Side-chain choices in a minibinder against a putative acyl dehydratase

The target was a putative acyl dehydratase from Pseudomonadota. Its binding site combined a hydrophobic helical surface with a short strand and adjoining loops, which presented aromatic side chains, charged groups and exposed backbone.

Target sequence: MTAAADRYFEDFAKGEVFPLAGITVTESQIIDFALRFDPQPFHLDREAAARSPMGGLVASGFHTLALSFRLFIDRGLFRACSIGGAGLADVRWIRPIRPGDTLGGRVTVIDTRPIPDARDRGIGRFLFEMFNQDEEPVLSYVGSVVLRRRPAAQEVAG

Starting sequence of the 81-residue minibinder: PRPEDMTKEQNRELIAEYERQLKPLQKRFQAAWEDMMANGGDGNKEALAKLQGIMHQFLPISFAMGHTEEVLKAKEEADAS

All structures described here, and every gain, loss or unchanged result, were computational estimates rather than measurements.

The binder faced the site with its first two helices and the loop between them. Each round compared a single binder mutation with the reference, meaning the best design up to that point.

In round 1, the p.Gln30Ser variant was assessed against the starting design, and its predicted binding was better. Gln30, in the binder's first helix, had rested against Leu88 and Ala89 of the target's strand. Serine instead formed a hydrogen bond to the backbone of Leu88. A short hydroxyl side chain has little flexibility to lose when it bonds, which may have suited such a close approach to the strand. The variant became the reference.

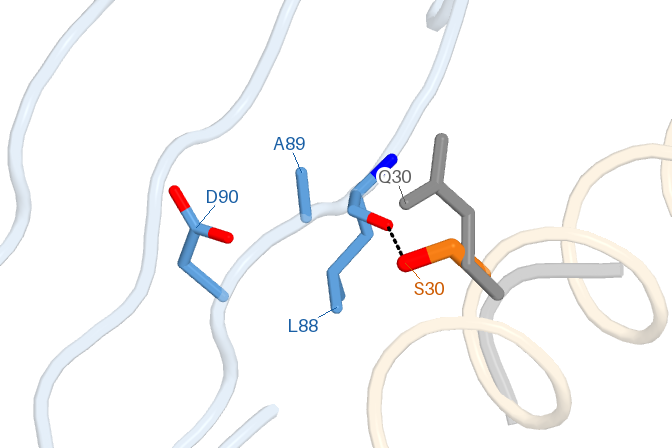
Close-up of p.Gln30Ser, with the old side chain in gray, the new one in orange, and target Leu88, Ala89 and Asp90 in blue. Only one of the repeated predictions is pictured each time, with dashes for its possible hydrogen bonds; only those that persist from model to model count as bonds in the text.

In round 2, the expected effect of p.Gln26His was much weaker binding. One helical turn from Ser30, the binder's Gln26 had lain against target Asp90 and hydrogen-bonded to the backbone of target Val91. The histidine variant could not be placed reliably, so its contacts were unknown. Histidine can also form hydrogen bonds, but its rigid ring probably could not reproduce the reach and angle of the amide. Gln26 stayed.

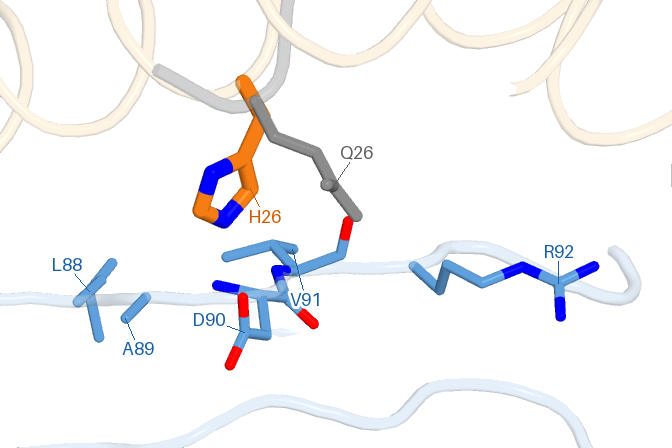
The p.Gln26His mutation beside the target stretch from Leu88 to Arg92.

In round 3, p.Ser62Gln in the binder's second helix was predicted to strongly disfavor binding. Ser62 had made a hydrogen bond to the backbone of target Trp93, and no trustworthy bound arrangement emerged with glutamine. The longer side chain may not have fitted where the helix ran close to the target loop. Serine was retained.

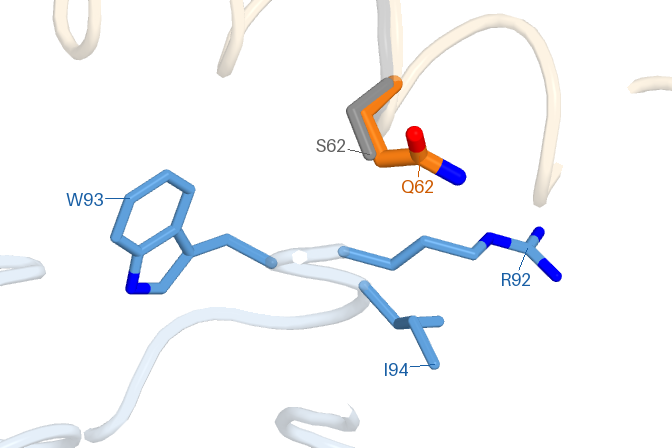
The p.Ser62Gln mutation with target Arg92, Trp93 and Ile94.

Round 4 compared p.Gln52Leu with the reference, and computed binding was far better. In the reference, Gln52 of the second helix had hydrogen-bonded to target Asp38 and touched target Phe62. Leucine kept the Phe62 contact without the bond. Packing around that ring also shifted, as binder Leu48 reached it while binder Phe29 and Leu51 lost touch. Burying an amide means stripping away its water, and the hydrogen bond may not have repaid that cost beside an aromatic ring. The mutation was carried forward.

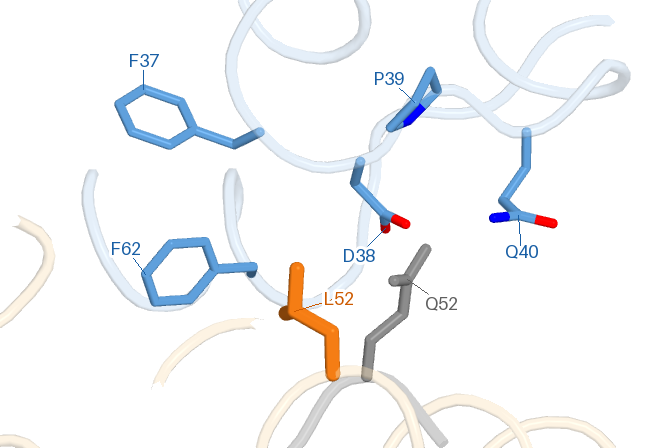
The p.Gln52Leu mutation among target Phe37, Asp38, Gln40 and Phe62.

In round 5, the modelled effect of p.Leu59Phe was a large loss of binding. Leu59, in the binder's second helix, had leaned on target Trp93. Phenylalanine preserved that contact and extended to target Met54 and Gly61, while binder Leu52 came against target Asp38. These added contacts did not explain the loss, although a flat, rigid ring may have fitted less comfortably than leucine. The reference was unchanged.

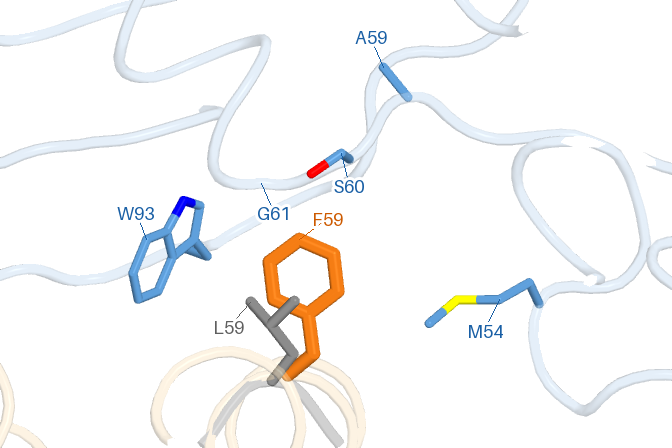
The p.Leu59Phe mutation near target Met54, Gly61 and Trp93.

In round 6, p.Leu52Tyr was computed to weigh heavily against binding. Where the binder's leucine had touched only target Phe62, tyrosine also met target Phe37 and Asp38 and hydrogen-bonded to the Phe37 backbone. As with glutamine, a hydrogen-bonding side chain fared worse than leucine, suggesting that its polarity, and here perhaps its bulk, cost more than the bond returned. Leu52 remained.

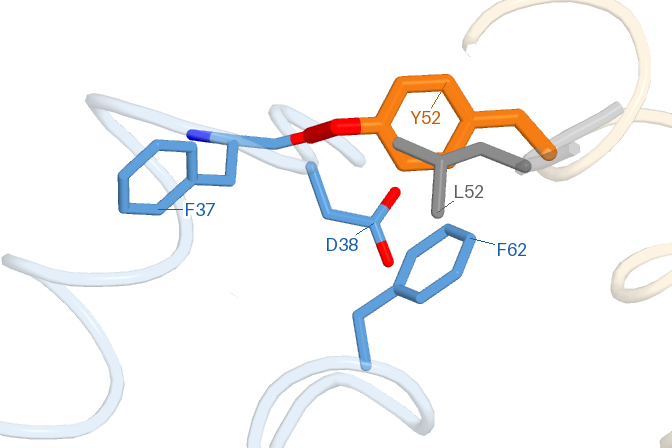
The p.Leu52Tyr mutation with target Phe37, Asp38 and Phe62.

Round 7 set p.Leu48Phe against the reference, and predicted binding was worse. Leu48, early in the binder's second helix, had contacted target Phe62. Phenylalanine touched target Phe37 as well, and binder Leu52 gained contact with target Asp38. Aromatic rings often associate favorably, so the contacts offered no clear reason for the decline. Leucine was kept.

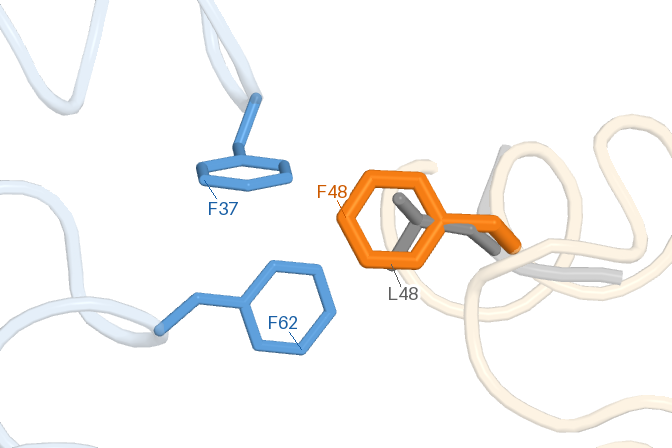
The p.Leu48Phe mutation beside target Phe37 and Phe62.

In round 8, p.Gln26Tyr was expected to make binding much weaker. It removed the binder amide that had sat against target Asp90 and bonded to the target's Val91 backbone, and the variant's placement was uncertain. Together with the histidine result, this suggested that the position needed a slender, flexible polar side chain and accommodated rings poorly. Glutamine again stayed.

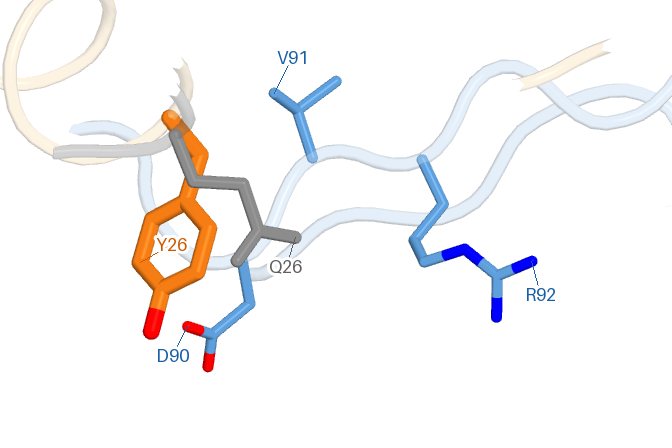
The p.Gln26Tyr variant laid onto the earlier design's pose, with target Asp90, Val91 and Arg92.

In round 9, p.Glu70Asn in the second helix disfavored binding in the prediction. The binder's Glu70 had formed a salt bridge with target Arg95, despite lying near the similarly charged target Glu136. The shorter, neutral asparagine only grazed Arg95. The attraction to arginine apparently outweighed any repulsion from the neighboring acid, and Glu70 was retained.

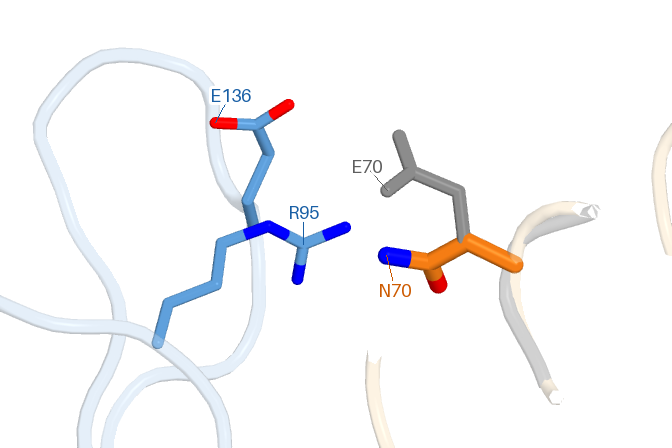
The p.Glu70Asn mutation with target Arg95 and Glu136.

In round 10, the p.Phe58Trp variant was evaluated, and its modelled binding was far worse than that of the reference. Phe58, in the binder's second helix, had nestled against target Val91 and Trp93. With tryptophan, the complex was too uncertain for contacts to be read. The larger double ring plausibly exceeded the available space, and the mutation was dropped.

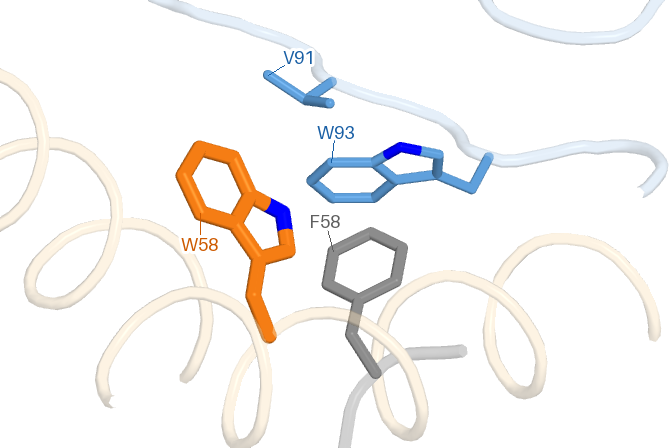
The p.Phe58Trp mutation next to target Val91 and Trp93.

In round 11, the predicted effect of p.Asp42Val was stronger binding. Asp42, in the loop between the binder's helices, had only brushed target Phe37. Valine settled against both Phe37 and Phe62 of the target, and binder Leu52 gained contact with target Asp38. A small hydrophobic side chain was probably a better partner for these rings than a carboxylate, which prefers water. This variant became the reference.

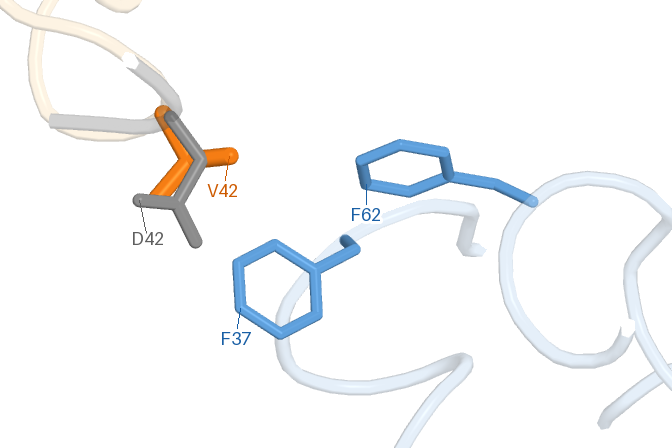
The p.Asp42Val mutation with target Phe37 and Phe62.

In round 12, p.Glu34Val in the first helix had an essentially neutral influence on computed binding. Glutamate and valine alike made only glancing contact with target Ala86 and Gly87. Valine seemed to find little to cover here, in contrast to the broad aromatic surface available to binder Val42. The reference kept Glu34.

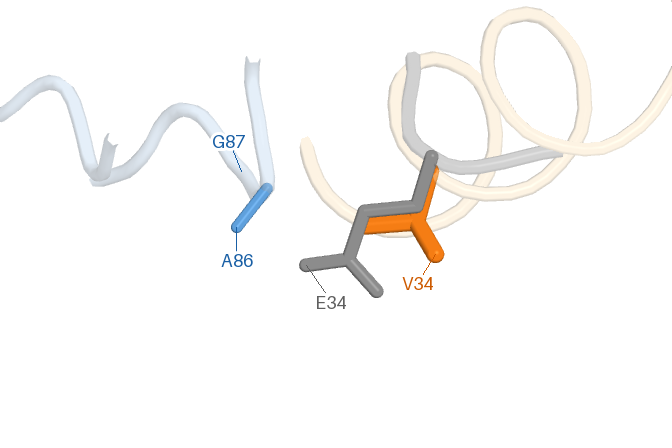
The p.Glu34Val mutation near target Ala86 and Gly87.

Round 13 compared p.Glu69Arg with the reference, and expected binding was worse. Glu69, in the binder's second helix, had formed a salt bridge with target Arg92. The mutation put a positive charge beside that arginine, and binder Met65 also lost its contact with it. Exchanging attraction for repulsion was the likely cause, and Glu69 stayed.

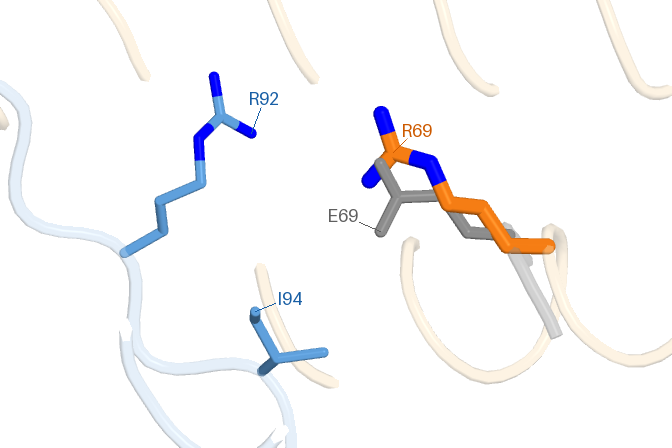
The p.Glu69Arg mutation with target Arg92 and Ile94.

In round 14, the computed effect of p.Leu59Trp was weaker binding. The binder's leucine had touched only target Trp93, whereas tryptophan also spread over target His43, Met54, Val58, Ser60 and Gly61. The penalty was milder than with the smaller phenylalanine, though against a different reference, so size alone was an incomplete explanation. Neither ring turned broader contact into a predicted gain, and Leu59 remained.

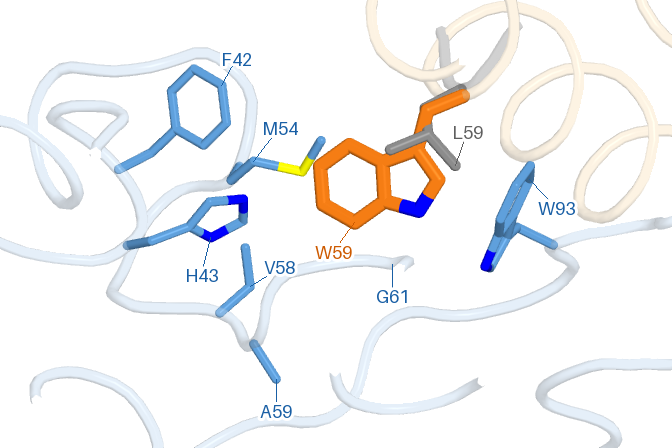
The p.Leu59Trp mutation among target His43, Met54, Val58, Gly61 and Trp93.

In round 15, p.His56Lys in the second helix was predicted to leave binding about the same. The binder's His56 had hydrogen-bonded to target Asp38 and lain against target Gln40, and lysine kept only the Gln40 contact. Elsewhere, binder Trp33 met target Phe62 as binder Leu52 left it, and binder Ser62 added packing against target Trp93. These shifts may have offset the lost bond, or the bond may have contributed little. His56 was retained.

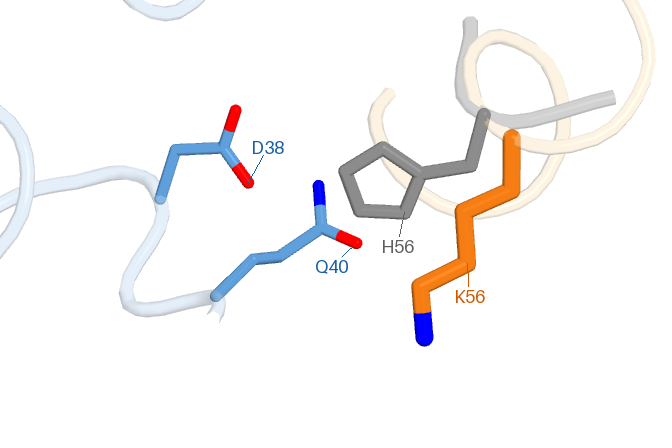
The p.His56Lys mutation beside target Asp38 and Gln40.

In round 16, the p.Phe58Met variant was weighed against the reference, and its predicted binding was better. Methionine kept the phenylalanine's contact with target Trp93 but not with target Val91, and binder Trp33 lost touch with target Leu65. Those losses did not account for the gain. Methionine ranked above phenylalanine, however, and phenylalanine far above tryptophan, consistent with a tight space that favored a slim, adaptable side chain. The mutation joined the reference.

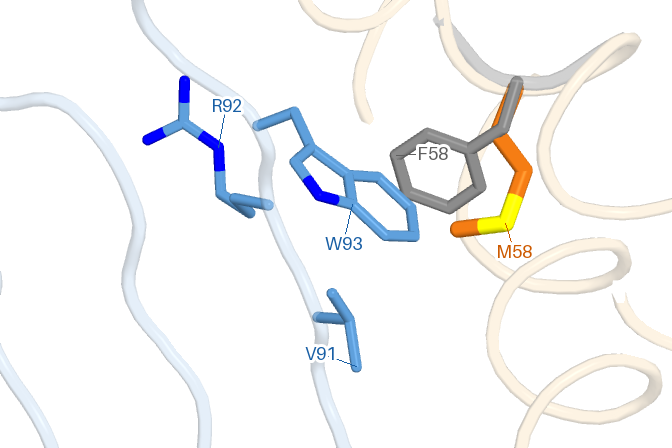
The p.Phe58Met mutation with target Val91, Arg92 and Trp93.

In round 17, the expected effect of p.Leu52Glu was far weaker binding. The binder's Leu52 had rested against target Asp38 and Phe62. Glutamate still touched Phe62 and hydrogen-bonded to target Gln40, but brought its negative charge close to Asp38. Binder His56 lost its bond to Asp38, and binder Val42 lost contact with Phe62. Binder Phe29 and Leu51 met that ring instead, with Phe29 leaving target Leu65. Repulsion probably compounded the cost of burying a polar group here, and leucine stayed.

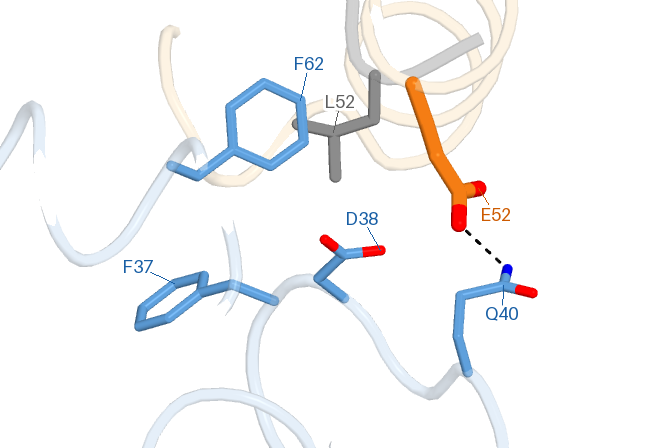
The p.Leu52Glu mutation among target Phe37, Asp38, Gln40 and Phe62.

In round 18, p.Phe63Asn in the second helix was modelled as disfavoring binding. The binder's Phe63 had covered a patch formed by target Met54, Trp93, Ile94, Arg95 and Pro96. Asparagine only skimmed Trp93, Ile94 and Arg95, presumably being too small and polar to replace the ring. Phe63 was kept.

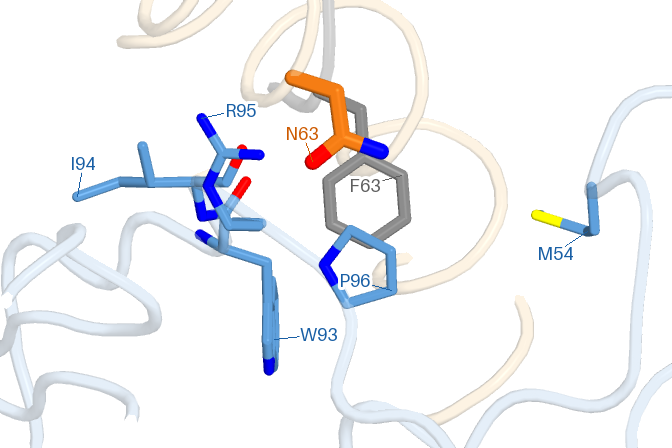
The p.Phe63Asn mutation with target Met54 and the stretch from Trp93 to Pro96.

The best design overall carried p.Gln30Ser, p.Asp42Val, p.Gln52Leu and p.Phe58Met. Its predicted binding was far better than that of the starting design, and its interface was modelled with confidence.

Final sequence: PRPEDMTKEQNRELIAEYERQLKPLQKRFSAAWEDMMANGGVGNKEALAKLLGIMHQMLPISFAMGHTEEVLKAKEEADAS

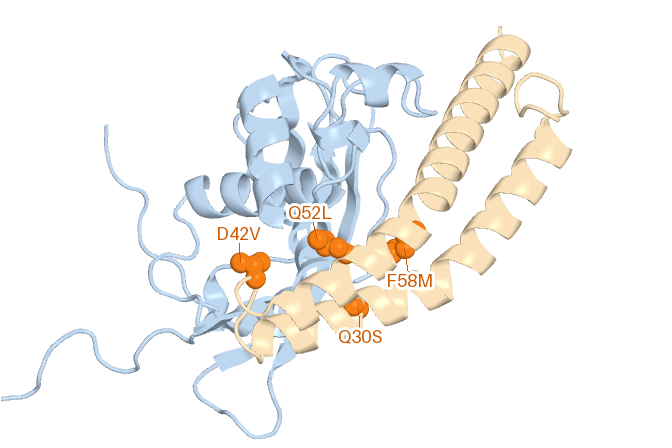
The whole final complex, with the target in pale blue, the binder in pale orange, and side chains that differ from the start as orange spheres.

Taken together, the predictions favored a binder that met the target's exposed backbone with polar side chains of matching length: Gln26 for target Val91, Ser30 for target Leu88, and Ser62 for target Trp93. They also favored acids at binder positions 69 and 70, opposite target Arg92 and Arg95. Around target Phe37 and Phe62, the preferred binder residues were aliphatic, with valine at 42 and leucine at 48 and 52. Around target Trp93, they were methionine at 58, leucine at 59 and a broad phenylalanine ring at 63. Binder Phe29, Trp33, Met55 and Met65 also lined the interface but were never varied, while positions 34 and 56 each tolerated the one substitution tried.

The changes to avoid in the binder, by these predictions, were rings at 26, 48, 52 and 59, tryptophan at 58, the longer glutamine at 62, polar or acidic groups at 52, a small polar residue at 63, and loss of either salt bridge. At this site, a side chain's fit and chemistry were better guides to predicted binding than how much of the target it touched.